A binder for this site on an SDR family NAD(P)-dependent oxidoreductase from Pseudomonadota faces two kinds of chemistry. The target's strands offer backbone groups for hydrogen bonding, while the adjacent helices present mostly nonpolar side chains, with polar and charged residues around the margins. The problem is to complement both with one small fold, here a 73-residue minibinder.

Target sequence: MVIATGMLSGPTGAPEKRLADLNAAHMAASFTINTIGPALALAHFSQLLPKNEHGVLAVLSAKVGSIGDNRLGGWYSYRASKAALNMLLKTASIEIARTHPKAVLAALHPGTVDSALSAPFRGAQIGRRPTDAARDLLAVLDGLQPQDSGGFWAYDGKRLPW

Starting binder sequence: SKSRVIVILQQESGPDEDGTLRFRLIVRQNPDDPAKREFRLPDGTLLSVETEEDEFEVTIDVTTNKATVEKLS

Every structure, and every gain, loss or neutral effect described here, is a computational estimate rather than a measurement.

At the start, binder strand 1 pairs with the backbone of target H54, V56 and A58, and the other strands cover the helical surface from target I33 to L48. Target residues are always labelled as such; all others belong to the binder. Each candidate is built from, and compared with, the best design so far, called the parent sequence.

## Candidate 1: R40M/V62A

R40M/V62A is predicted to bind worse and is dropped. In the parent sequence, R40 on strand 3 grazes target Q47, and loop residue V62 rests on target L40. The candidate cannot be placed reliably, so its contacts are unknown. Alanine may cover the leucine less well, but the two substitutions cannot be separated.

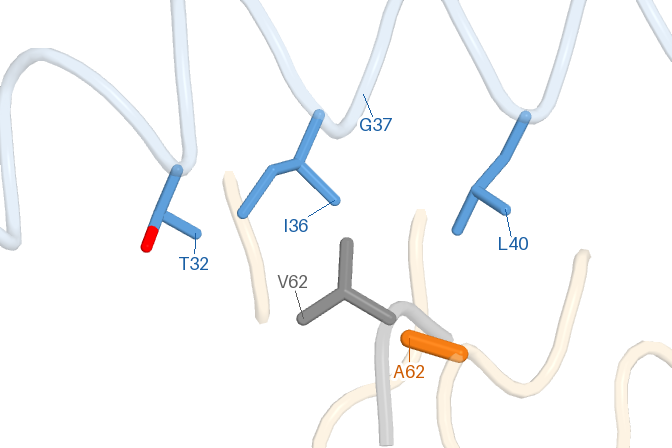
V62A near target T32, I36, G37 and L40, with the old side chain gray, the new one orange and target residues blue. Here and below, any dashes link polar atoms that lie close in one sampled model; a bond that most other predictions lack is treated as absent in the text.

## Candidate 2: R28N

With R28N, predicted affinity falls, so arginine stays. R28 on strand 2 forms a salt bridge with target D142. Asparagine is shorter and uncharged, making loss of that pairing a likely cause, although no dependable model of the new complex emerges.

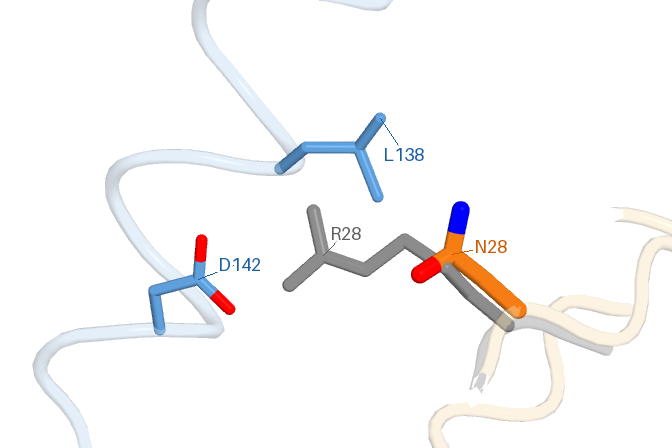
R28N, overlaid on the parent's pose, with target L138 and D142.

## Candidate 3: V5L

V5L is predicted to be neutral. This strand 1 position keeps its contact with target P50 and its backbone hydrogen bond to target V56, while the longer side chain also reaches target L48. Extra contact need not bring an advantage, and valine is retained.

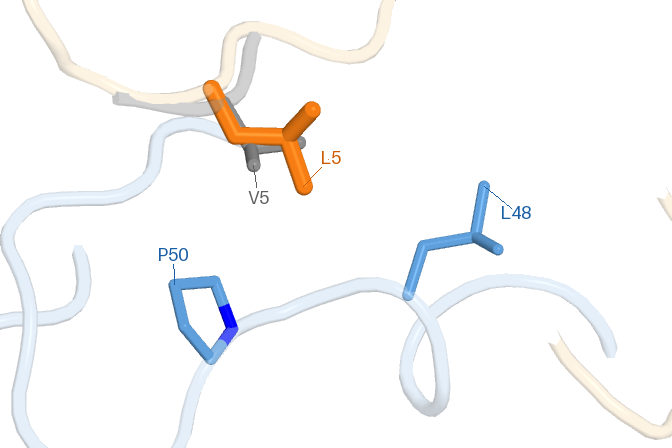
V5L beside target L48 and P50.

## Candidate 4: I60W

I60W leaves predicted affinity about the same and is not kept. On strand 5, isoleucine touches target L40 and A41, and tryptophan extends this to target H44 and F45. However, the binder shifts, losing the R4 salt bridge to target E53 and a backbone hydrogen bond between N65 and target H44. The gains and losses may cancel.

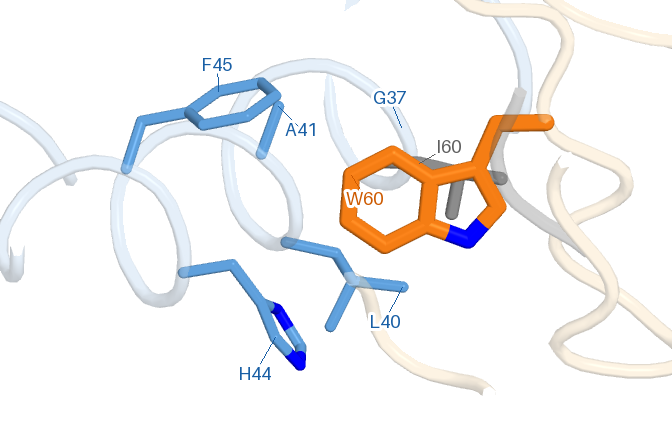
I60W among target L40, A41, H44 and F45.

## Candidate 5: S3K

S3K is predicted to be deleterious and is discarded. The loop serine hydrogen bonds to target H54, whereas lysine lies against target V56 and bonds to the backbone of target L144. These new contacts may not repay the cost of ordering a long, flexible side chain.

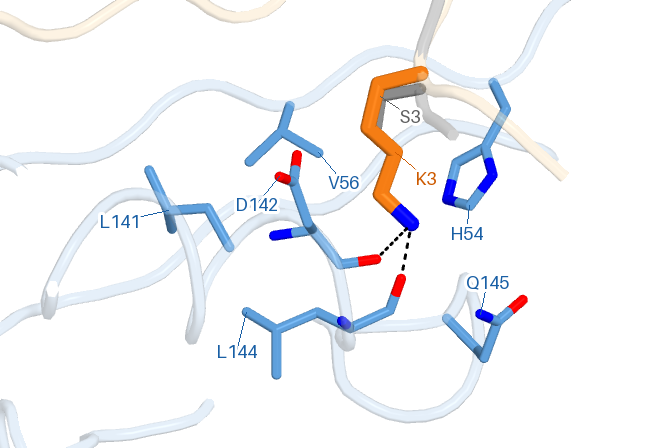
S3K with target H54, V56 and L144.

## Candidate 6: E12Y

E12Y has little predicted effect, and the parent sequence stands. The loop glutamate has no persistent partner, and tyrosine only brushes target A4 and F121. The ring probably buries too little surface to matter.

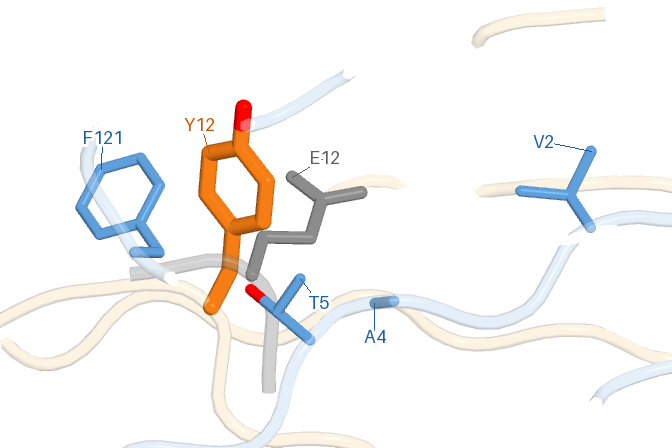
E12Y near target A4 and F121.

## Candidate 7: Q10E/F39Y

Q10E/F39Y is predicted to bind about as well as the parent sequence. Loop position 10 exchanges contact with target L60 for target A4. On strand 3, tyrosine meets target L48 as phenylalanine does, consistent with their shared ring. Neither substitution is adopted.

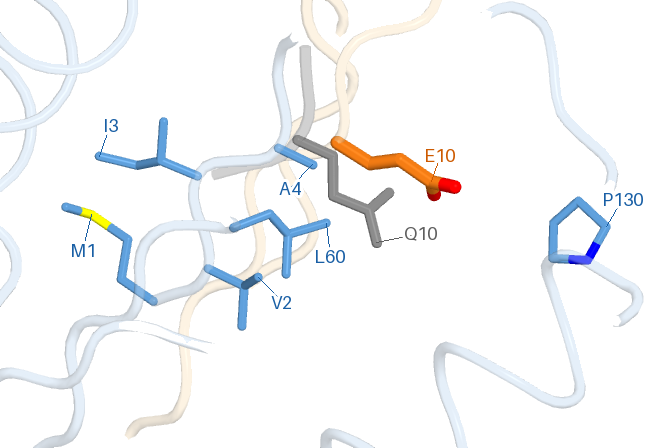
Q10E with target A4 and L60.

## Candidate 8: I60L

With I60L, the modelled interface improves, and this becomes the parent sequence. The strand 5 side chain moves its contact from target L40 and A41 to target G37. Elsewhere, V5 gains a backbone hydrogen bond to target H54, and I6 reaches target D142.

Glycine leaves a shallow spot on a helix, which leucine, branching farther from the backbone than isoleucine, may fit more comfortably. Since tryptophan brings no predicted benefit here, shape seems more important than bulk.

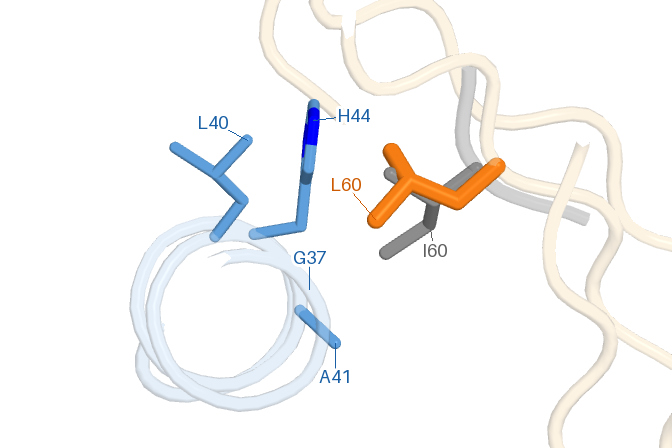
I60L against target G37, L40, A41 and H44.

## Candidate 9: F39Y

F39Y alone is predicted to be neutral and is not retained. Either ring contacts target L48 from strand 3, and the hydroxyl finds no evident partner. Some interactions elsewhere disappear, including the backbone bond between V5 and target H54, at no apparent cost.

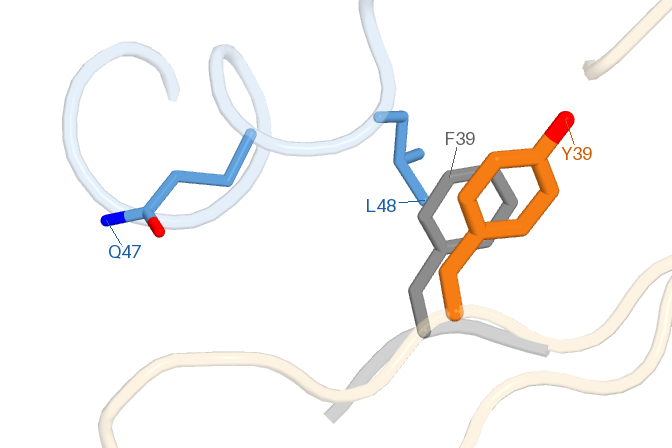
F39Y beside target Q47 and L48.

## Candidate 10: S3P/Q11P

Predicted affinity rises with S3P/Q11P, and both are carried forward. These loop positions flank strand 1 and make only glancing contacts in the parent sequence. Now P3 sits against target H54, V56 and D142, P11 meets target L60, and S1 gains a backbone hydrogen bond to target Q145.

Proline provides a compact nonpolar surface and restricts the backbone, so it may steady the ends of the pairing strand. The contribution of each proline is unresolved.

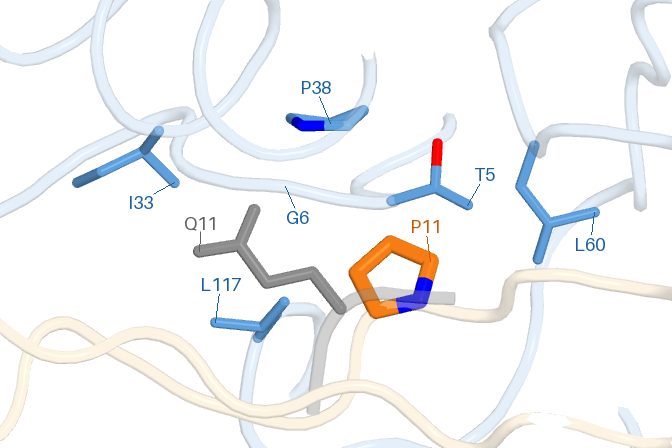
Q11P among target T5, I33, P38 and L60.

## Candidate 11: P3H/V7F

P3H/V7F makes no appreciable difference to predicted binding, and neither is kept. Histidine preserves the proline's contacts and adds hydrogen bonds to the backbone of target L141 and L144. On strand 1, phenylalanine adds target L49 to the valine's partners, target L48 and L57. Losses elsewhere, including L9 from target L42 and L25 from target L48, may offset these additions.

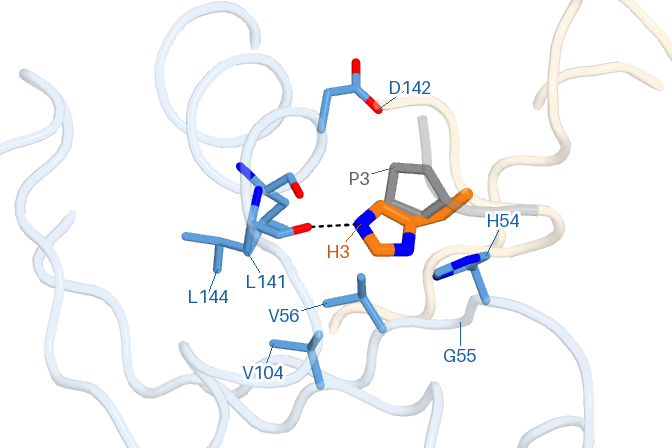
P3H with target H54, V56, L141, D142 and L144.

## Candidate 12: V5I

V5I is predicted to be neutral, so valine remains. Both residues touch target P50 and bond through the backbone to target V56. Together with V5L, this suggests that the position tolerates modest aliphatic changes without rewarding them.

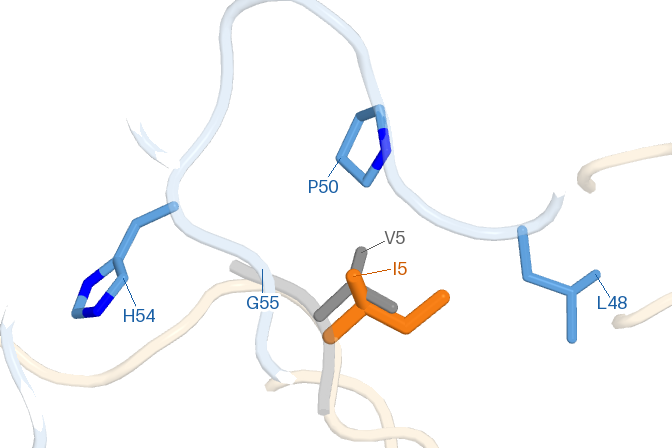
V5I near target L48, P50 and H54.

## Candidate 13: L21E/R40K

Predicted affinity holds steady with L21E/R40K, which is not adopted. On strand 2, glutamate maintains the leucine's contact with target I33, perhaps through its methylene groups. On strand 3, lysine gives up the arginine's marginal contact with target Q47.

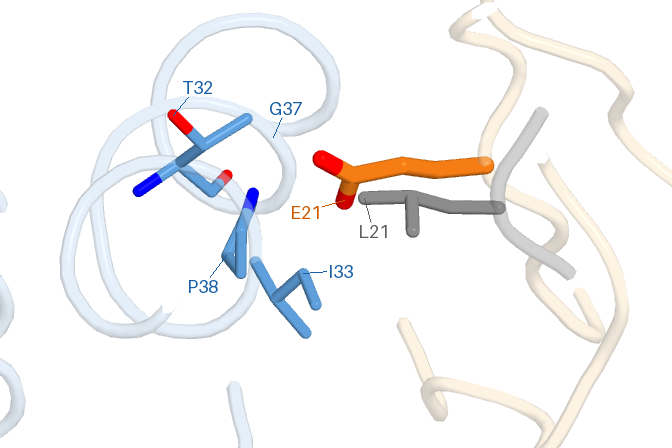
L21E near target T32, I33, G37 and P38.

## Candidate 14: R24P/A67V

R24P/A67V is predicted to bind better and becomes the parent sequence. Position 24 on strand 2 has no lasting target contact before or after, and position 67 on strand 6 touches target H44 in both forms. The binder as a whole moves, however. R4 leaves its salt bridge with target E53, lies against target P50, and hydrogen bonds to the backbones of target L48 and V56.

Strand 1 now pairs in a register shifted by one residue, with I6 and I8 taking the backbone roles first held by V7 and L9. Proline might encourage this by reshaping strand 2, or valine might fit the histidine better. Local contacts do not settle which matters.

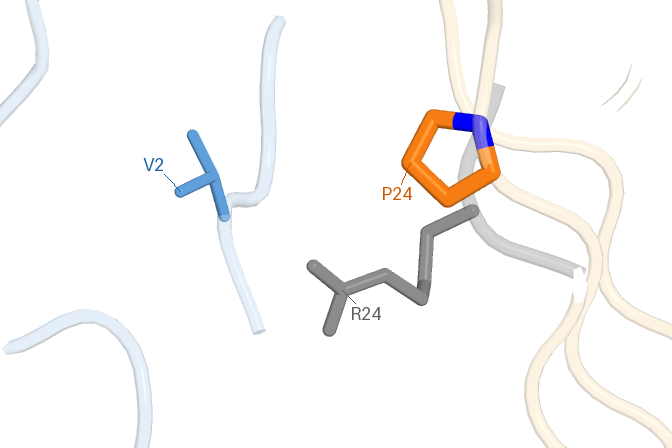
R24P with target V2.

## Candidate 15: L21D/V67Y

L21D/V67Y is predicted to bind far worse and is rejected. In the parent sequence, L21 contacts target I33 and V67 contacts target H44, but the candidate has no reliable bound arrangement. Aspartate is poorly suited to strands and would bring charge near a nonpolar patch, while tyrosine may crowd the helix. Either or both could be responsible.

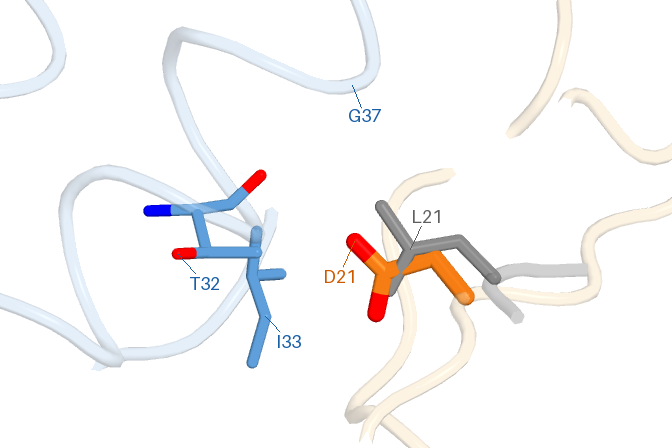
L21D, overlaid on the parent's pose, with target T32, I33 and G37.

## Candidate 16: L25H

With L25H, predicted affinity falls sharply, and leucine stays. L25 on strand 2 lies against target F45, as do several other nonpolar binder residues. The new contacts cannot be modelled with confidence, but burying a polar imidazole in this cluster without hydrogen bond partners would plausibly be costly.

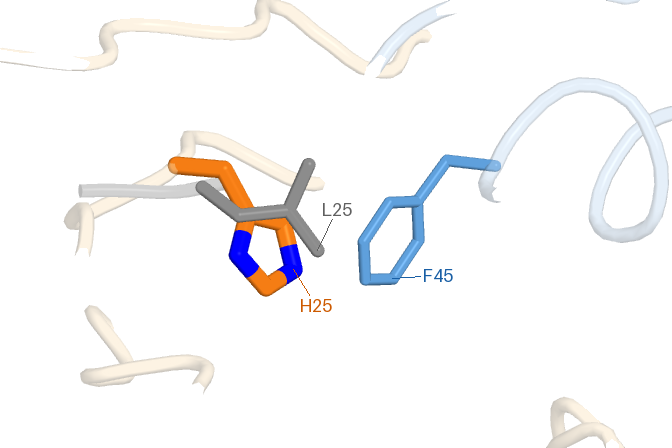
L25H beside target F45.

## Candidate 17: P11L

P11L is predicted to be strongly deleterious, so proline is retained. In the current parent sequence, P11 touches target I33, whereas leucine meets target P38. The binder shifts, and R4 abandons target L48, P50 and V56 to return to target E53 and H54. Such distant effects suggest that the rigidity of P11 helps position all of strand 1.

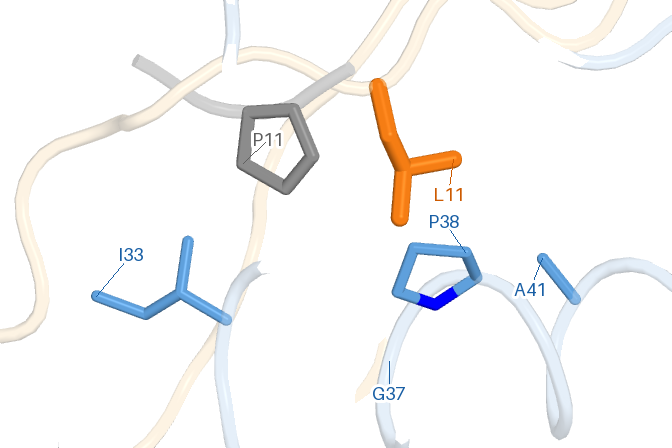
P11L among target I33, G37, P38 and A41.

## Candidate 18: L21F/V67M

With L21F/V67M, the modelled interface deteriorates greatly, and the pair is discarded. Position 21 moves from target I33 to target T32 and G37, while methionine reaches target F45 as well as target H44. The binder is displaced, separating V69 from target F45, I6 from target L49 and R4 from target P50. Excess bulk is a reasonable explanation, though it cannot be assigned to one position.

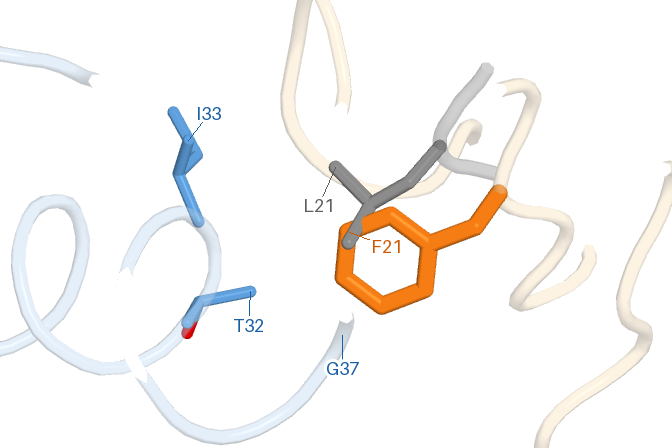
L21F near target T32, I33 and G37.

## The resulting design and what the target favors

The best design is candidate 14, which carries S3P/Q11P/R24P/I60L/A67V. It is predicted to bind far better than the start, with a confidently modelled interface.

Final binder sequence: SKPRVIVILQPESGPDEDGTLRFPLIVRQNPDDPAKREFRLPDGTLLSVETEEDEFEVTLDVTTNKVTVEKLS

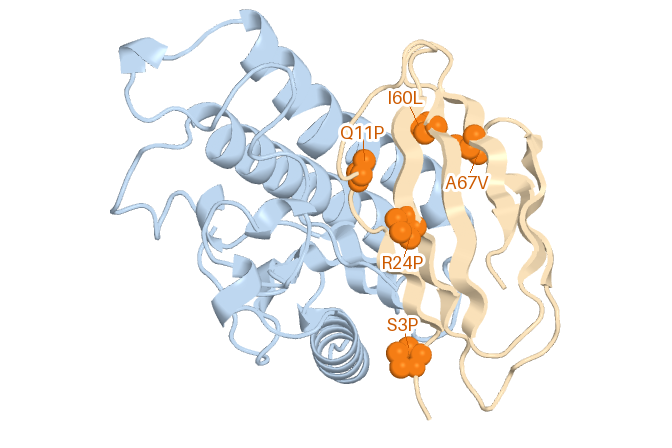
The final complex, with the target pale blue, the binder pale orange and side chains that differ from the start as orange spheres.

The predictions favor a strand that pairs with the backbone of target V56 and A58, here through R4, I6 and I8, with the two isoleucines also supplying nonpolar packing. They favor proline in the flanking loops, most clearly at position 11. Around target F45 and L48 they favor a hydrophobic surface, including F23, L25, F39, L41, V58 and V69. Moderate aliphatic side chains suit the rest of the helix: leucine at position 60 over target G37 and L40, and valine at 67 against target H44, although the evidence for valine is shared with P24. At the rim, they favor a long, positive side chain at position 28, opposite target D142.

The substitutions to avoid, on these predictions, are histidine at 25, asparagine at 28, lysine at 3 and leucine at 11, along with the pairs that combine a larger residue at 67 with aspartate or phenylalanine at 21. Enlarging a side chain to touch more of the target repeatedly brings no predicted gain, so this site appears to reward matching shape and a well-positioned backbone.